Researcher: The target is a DUF2513 domain-containing protein: MSEIIENISFQEYCLTRNRVAILLNILGKEHKKDTTQEKLIISDFFLKFPELISDEIELGRFDIKYSYFHWKPNYKLYNAVLADLLARNIITFNSLNNRYFITDKGEKFVIELFSEEGIDWSKILQSCDFIVSKVLNKTVSAGQTMIQSKLDCIRGN

The starting minibinder is: GMTKLEKIIRKYFNKLEDLAFFTKNALKYIPKTPEEIKALLEFVARDGKKIIEQWKQALKEWAEEQ

Co-folded model of the target and the binder:
Amino acid sequence: MSEIIENISFQEYCLTRNRVAILLNILGKEHKKDTTQEKLIISDFFLKFPELISDEIELGRFDIKYSYFHWKPNYKLYNAVLADLLARNIITFNSLNNRYFITDKGEKFVIELFSEEGIDWSKILQSCDFIVSKVLNKTVSAGQTMIQSKLDCIRGN
Amino acid sequence: GMTKLEKIIRKYFNKLEDLAFFTKNALKYIPKTPEEIKALLEFVARDGKKIIEQWKQALKEWAEEQ
């Protein structure tokens, strides 16, 4: 019974918040993609586990194996993360279509992240290209099935 | 652009801001057994102190460069 919402949850919270902001920054302030909460959660799976995009088996499968036992949509985490981004005016929400968009402040926030963190833009852009072309254009159900199919492949099912 | 001192202040202010928003949103949206709430608050106190200590160290290093 050791914990530990604190260490893993805060780090996971901040990383998740940053990945959502980065994705929406790539899409821009007036995109046509279906960026509902459910779609962002599905998209974030592929940002967290880029190995499942390219289907590489080497070190990437090892990392997925460790994460596999803990993966499951954490709706409460995304509720908290989206509330954070909204409260800071990093993103905005359109209630007519339930889509999230980056703001001007959000664009600056993302640029600052990369300046301070030394993050590899090219790797992130590759994952976002896949998400835009192969994930955001699917229904929620199809996206969830895609994730489950990838996980079933790893399990040998 | 920003001076080195301004970058230091901004970096550690942003870390404290992140911790504050995490605390607020975790308490609102993530499960709250009394044990989980206690663990969260103890973490926030420890991490806040660590951030302040790192900020003080960065300012000392900056001052030594002057």

Modeller: All structures and binding changes here are computed predictions, not measurements.

Researcher: In the binder's first helix, Phe21 rests against target Asp84 and Arg88. Does Phe21→Leu damage the interface?

Modeller: Yes, predicted binding suffers badly. No reliable pose emerges, so I can only infer that leucine cannot replace the ring's broad face against Arg88.

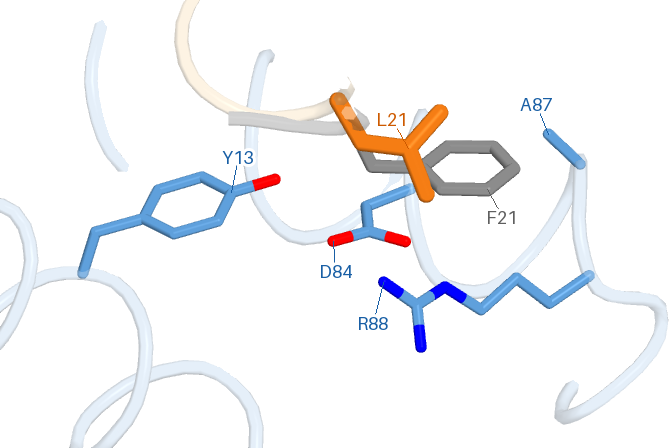
Binder Phe21→Leu, with the old side chain gray, the new one orange, and target Tyr13, Asp84, Ala87 and Arg88 blue. Only one of the repeated predictions is pictured each time, with dashes for its possible hydrogen bonds; the text follows the consensus of the predictions, so the two can differ.

Researcher: Binder Asn25, a turn along, touches target Ala80, Ala83 and Asp84. Does binding survive Asn25→Val intact?

Modeller: No, it is predicted to weaken sharply, and the pose is uncertain. Valine is branched and lacks the hydrogen-bonding amide, which this spot may need.

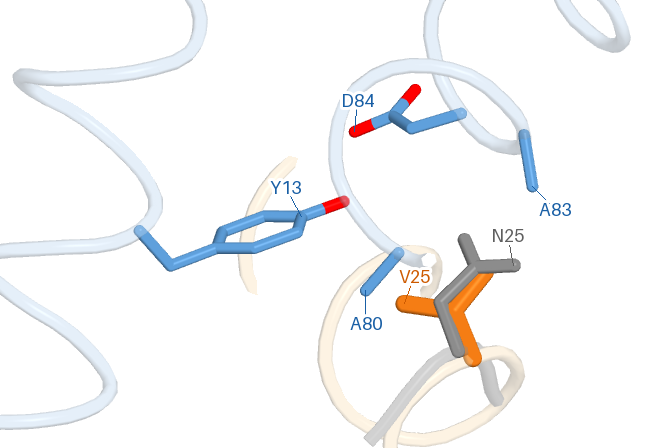
Binder Asn25→Val beside target Tyr13, Ala80, Ala83 and Asp84.

Researcher: Binder Phe22 lies against target Phe10 and Tyr13. Would Phe22→Leu hold the target more firmly?

Modeller: No, far less firmly in the prediction, with no dependable placement. These two target rings probably prefer an aromatic partner.

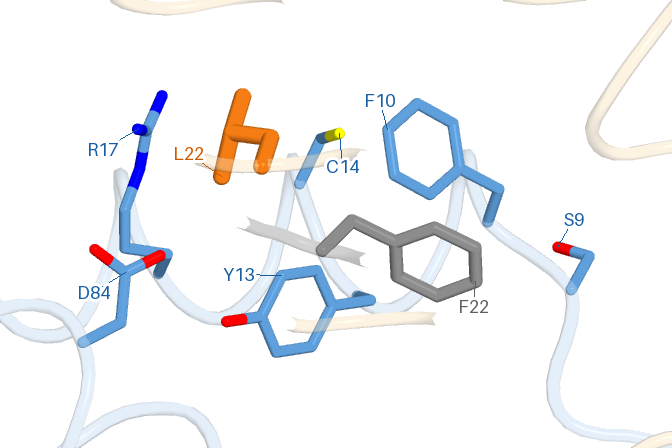
Binder Phe22→Leu near target Ser9, Phe10 and Tyr13.

Researcher: Back at binder Asn25, beside target Ala80, Ala83 and Asp84, does Asn25→Phe outperform the baseline, still our starting design?

Modeller: No, its computed binding is much poorer, and its contacts are unresolved. Taken with valine, this suggests a need for a compact polar residue.

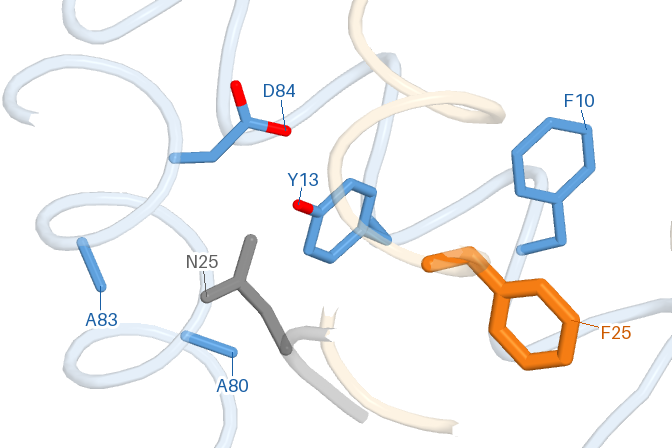
Binder Asn25→Phe overlaid on the baseline pose, with target Tyr13, Ala80 and Asp84.

Researcher: Phe21→Gly removes the binder ring that meets target Asp84 and Arg88. Which binds more tightly, mutant or baseline?

Modeller: The baseline, by a wide predicted margin. The mutant cannot be placed reliably. As with leucine, losing the ring probably matters, and glycine may also loosen the helix.

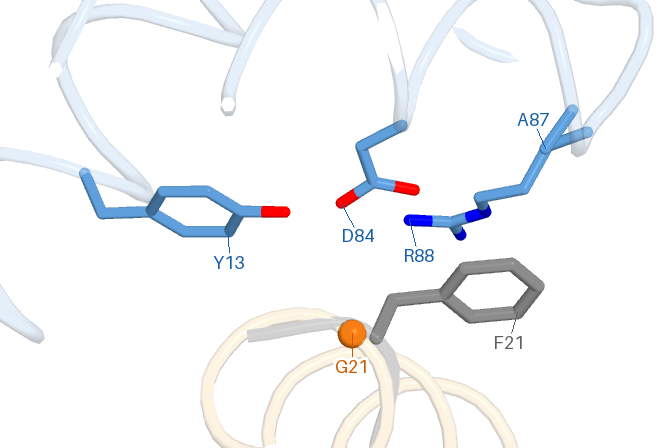
Binder Phe21→Gly beside target Asp84, Ala87 and Arg88.

Researcher: Does Phe22→Met, at the binder's contact with target Phe10 and Tyr13, harm the interface?

Modeller: Yes, modelled binding suffers greatly, leaving the pose in doubt. Methionine is hydrophobic, but its flexible chain may be a poor substitute for a flat ring.

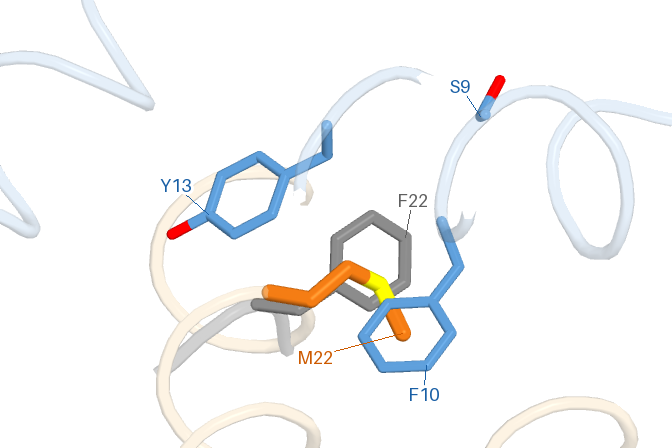
Binder Phe22→Met overlaid on the baseline pose, with target Ser9, Phe10 and Tyr13.

Researcher: Binder Ala20, in the first helix, has no lasting target contact. Does binding survive Ala20→Pro?

Modeller: No, it is expected to weaken severely, and no clear pose forms. Proline lacks a backbone amide hydrogen and probably distorts the helix carrying binder Phe21 and Phe22.

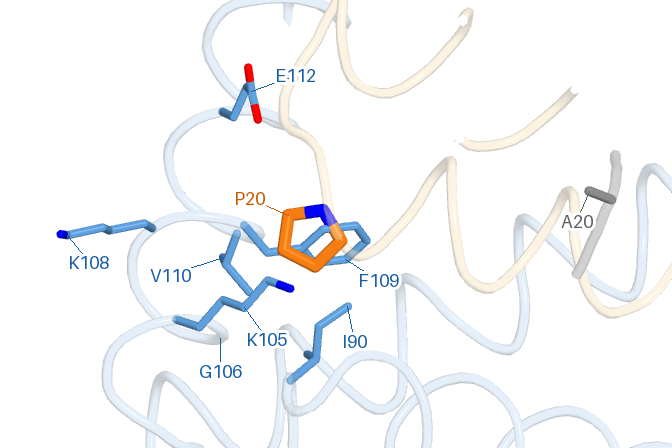
Binder Ala20→Pro overlaid on the baseline pose, with target Ile90, Phe109 and Glu112.

Researcher: Binder Tyr29, late in that helix, covers target Asn79, Ala80 and Ala83. Would Tyr29→Ile give a firmer hold?

Modeller: No, a much looser one is predicted, without a trustworthy pose. Small alanines plausibly leave a shallow surface that a ring covers better than a branched chain.

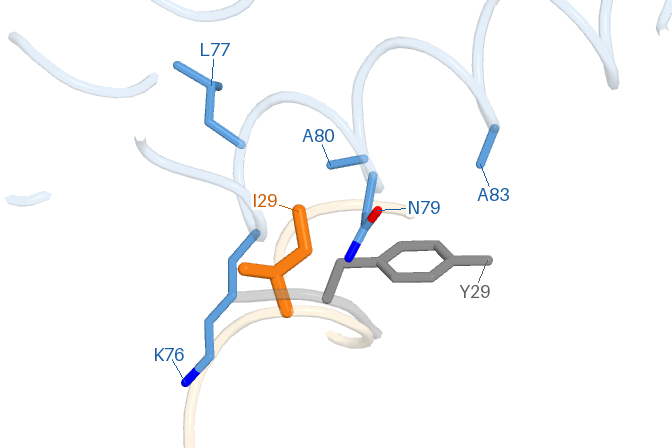
Binder Tyr29→Ile overlaid on the baseline pose, with target Asn79, Ala80 and Ala83.

Researcher: Phe22→Asp puts a charge where the binder meets target Phe10 and Tyr13. Does it outperform the baseline?

Modeller: No, it falls far behind in predicted binding. Its contacts are uncertain, but burying a carboxylate would likely add to the cost of losing the ring.

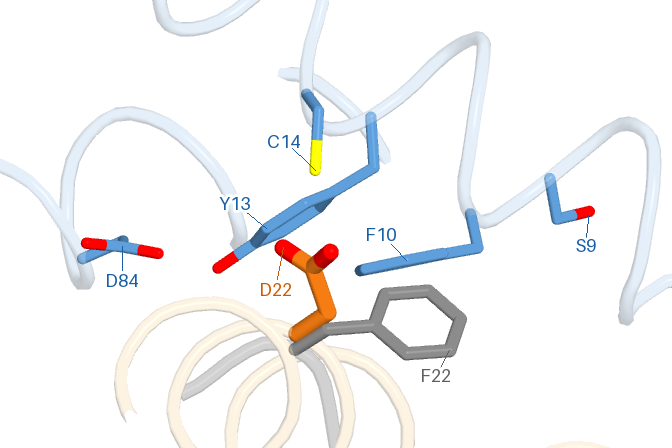
Binder Phe22→Asp overlaid on the baseline pose, with target Phe10, Tyr13 and Cys14.

Researcher: Compare binder Phe22→Val, facing those same target rings, with the baseline. Which binds more tightly?

Modeller: The baseline is predicted to, by far. The mutant has no convincing pose, and valine is presumably too short to span both rings.

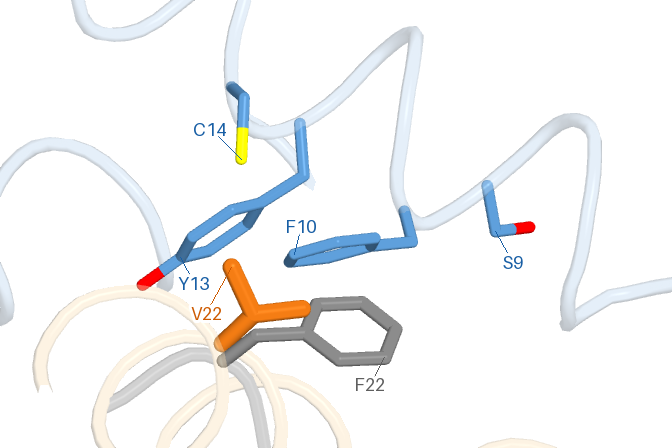
Binder Phe22→Val overlaid on the baseline pose, with target Ser9, Phe10 and Tyr13.

Researcher: Does Tyr29→Arg damage the interface where the binder covers target Asn79, Ala80 and Ala83?

Modeller: Yes, computed binding drops steeply, and the placement is unclear. Like isoleucine, arginine lacks the aromatic ring this patch seems to favor.

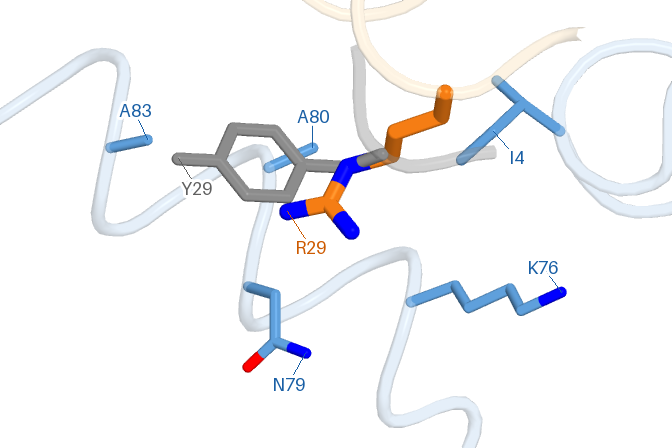
Binder Tyr29→Arg near target Lys76, Asn79, Ala80 and Ala83.

Researcher: In the binder's second helix, Phe43 touches target Phe10. Does binding survive Phe43→His?

Modeller: Yes, and it is predicted to improve, so this becomes the baseline. His43 sits against target Ile4 instead. A smaller, polar ring may better suit the target's N-terminal loop.

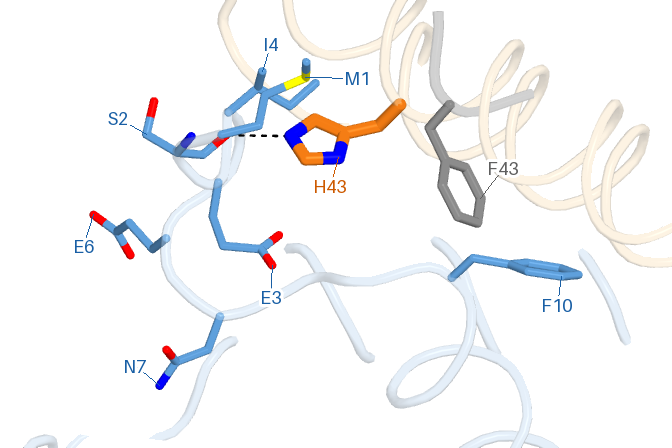
Binder Phe43→His near target Ser2, Ile4 and Phe10.

Researcher: Binder Asp47, a turn further on, contacts target Phe10. Would adding Asp47→Glu make the hold firmer?

Modeller: Yes, firmer by prediction, and the edit is kept. Glu47 still touches Phe10, while binder His43 gains contact with target Ser9 and a hydrogen bond to Phe10's backbone. Binder Asp18 loses target Cys14, and binder Asn25 loses a hydrogen bond to target Tyr13. The longer side chain may let the second helix settle more favorably.

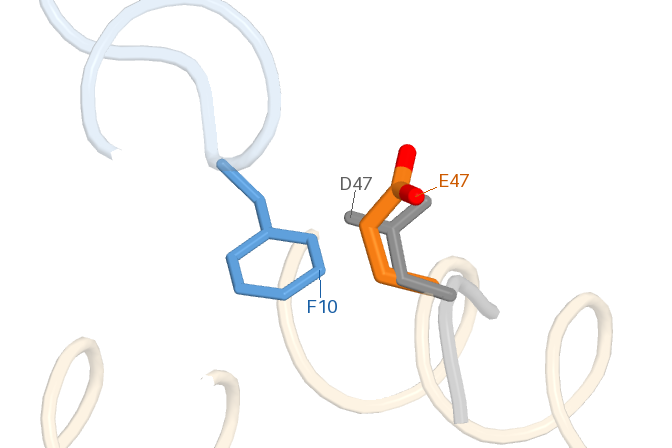
Binder Asp47→Glu beside target Phe10.

Researcher: Binder Asp18, in the first helix, touches target Phe10 and forms salt bridges with Arg17 and Arg88. Does Asp18→Gln outperform the new baseline?

Modeller: No, its predicted binding is far worse. Gln18 keeps Phe10 and hydrogen-bonds to Arg17, but both salt bridges disappear, and binder Asn25 leaves target Ala83. The paired arginines probably need a negative charge.

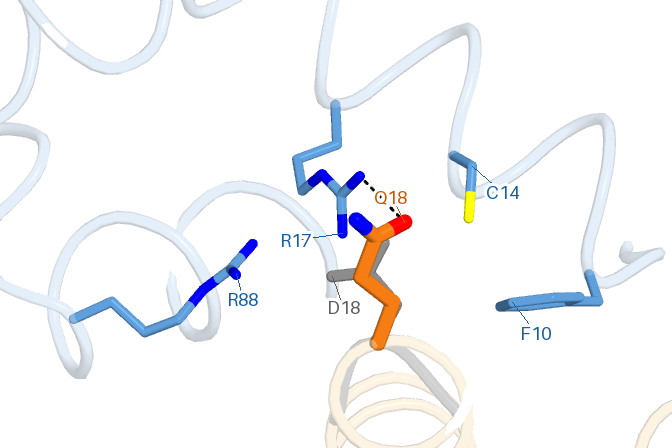
Binder Asp18→Gln with target Phe10, Cys14, Arg17 and Arg88.

Researcher: Binder Pro31 lies in a loop without persistent target contact. Which binds more tightly, Pro31→Ala or the baseline?

Modeller: The mutant, according to the prediction, and it becomes the baseline. Ala31 makes no stable contact either. Binder Asp18 regains target Cys14, binder Ile30 reaches target Ala80, and binder Asn25 recovers its bond to target Tyr13 while leaving Asp84. Binder Lys32 also no longer sits near the like-charged target Lys76. A more flexible loop may permit these shifts.

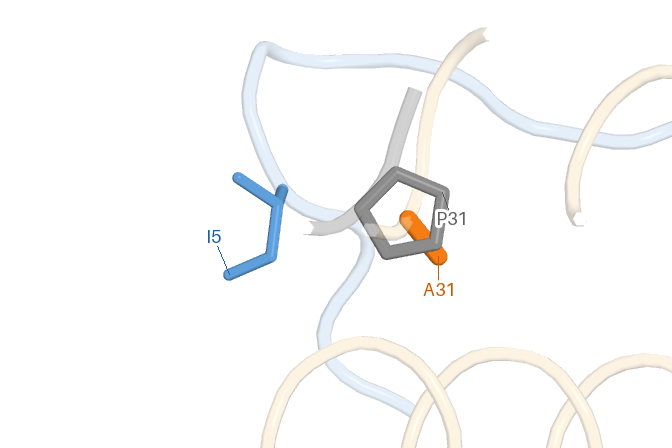
Binder Pro31→Ala with target Ile5.

Researcher: Binder Lys15, in the first helix, only grazes target Phe10. Does Lys15→Gln hurt the interface?

Modeller: No, predicted binding stays about level, and the baseline keeps lysine. Gln15 likewise just brushes Phe10, so charge here seems to matter little.

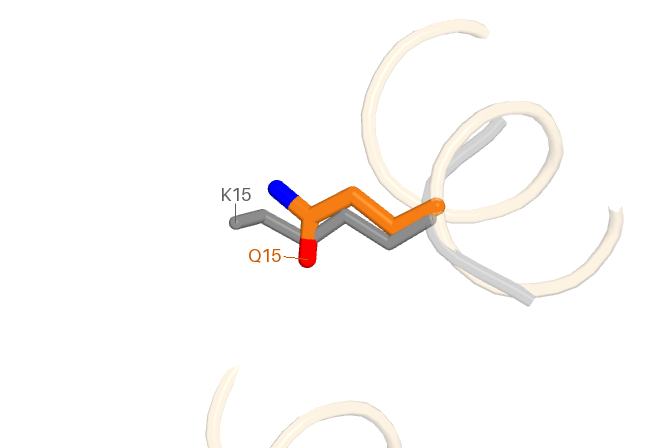
Binder Lys15→Gln, with no target residue near enough to draw.

Researcher: Binder Asp18 now touches target Phe10 and Cys14 while pairing with Arg17 and Arg88. Does binding survive Asp18→Trp intact?

Modeller: No, modelled binding weakens greatly. Trp18 lies against target Phe10, Tyr13, Arg17, Arg88 and Ile90. Binder Phe22 gains target Ile8, binder Asn25 switches its hydrogen bond from target Tyr13 to Asp84, and binder Ile30 loses target Ala80. As with glutamine, the salt bridges are gone, and extra packing apparently cannot compensate.

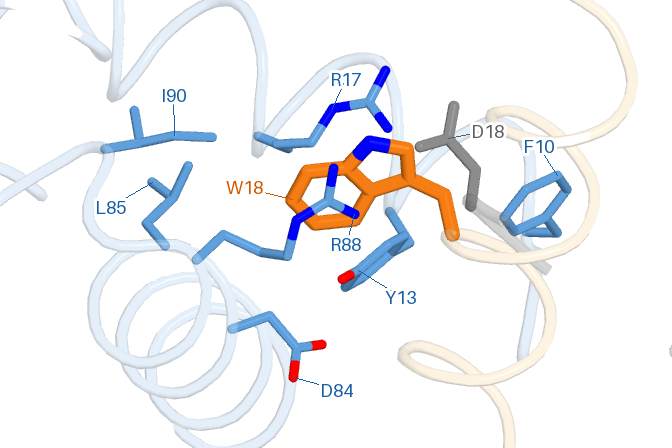
Binder Asp18→Trp among target Phe10, Tyr13, Arg17, Arg88 and Ile90.

Researcher: In this baseline, binder Phe22 meets target Ser9, Phe10 and Tyr13. Would Phe22→Leu hold more firmly here?

Modeller: No, less firmly in the prediction. Leu22 keeps Phe10 and Tyr13 but loses Ser9. Binder Ile51 gains target Phe10, while binder Glu36 loses target Ile5. The penalty is milder than in the starting design, perhaps because the surrounding interface offers more support.

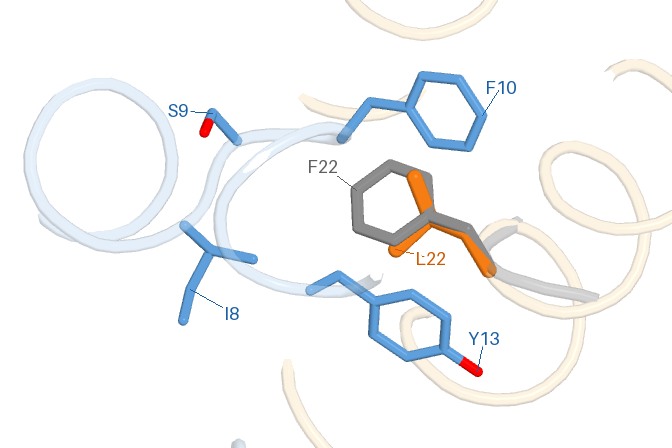
Binder Phe22→Leu with target Ile8, Ser9, Phe10 and Tyr13.

Researcher: Which design is best overall?

Modeller: The one carrying Phe43→His, Asp47→Glu and Pro31→Ala, predicted to bind far better than the start, with a confidently modelled interface: GMTKLEKIIRKYFNKLEDLAFFTKNALKYIAKTPEEIKALLEHVAREGKKIIEQWKQALKEWAEEQ

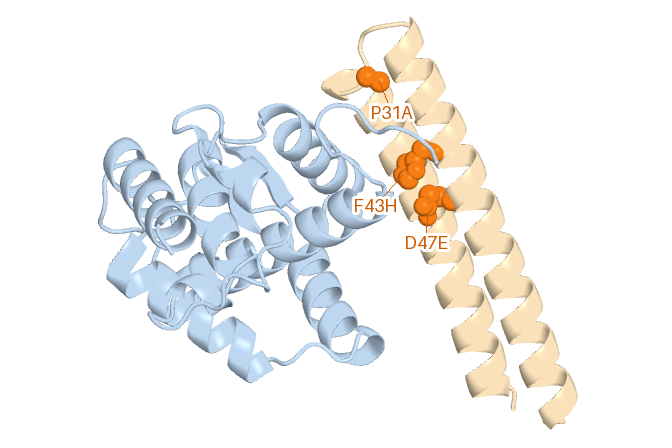
The final complex, with the target pale blue, the binder pale orange, and side chains differing from the start as orange spheres.

Researcher: What does this target want from a binder?

Modeller: The predictions favor an intact first helix with aromatic rings at binder positions 21, against target Asp84 and Arg88; 22, against Ser9, Phe10 and Tyr13; and 29, over Asn79, Ala80 and Ala83. They also favor a negative charge at binder position 18 for target Arg17 and Arg88, and a small polar residue at 25 to hydrogen-bond with target Tyr13. Binder Arg10 and Glu17 add modelled salt bridges to target Glu112 and Arg88 respectively, though no mutant tests them.

Elsewhere on the binder, the predictions prefer histidine at 43 by the target's N-terminal loop, glutamate at 47 against target Phe10, and alanine over proline at 31. They argue against replacing the first helix's contact rings with non-aromatic side chains, making position 25 hydrophobic, putting proline at 20, or giving up the charge at 18, even for more packing.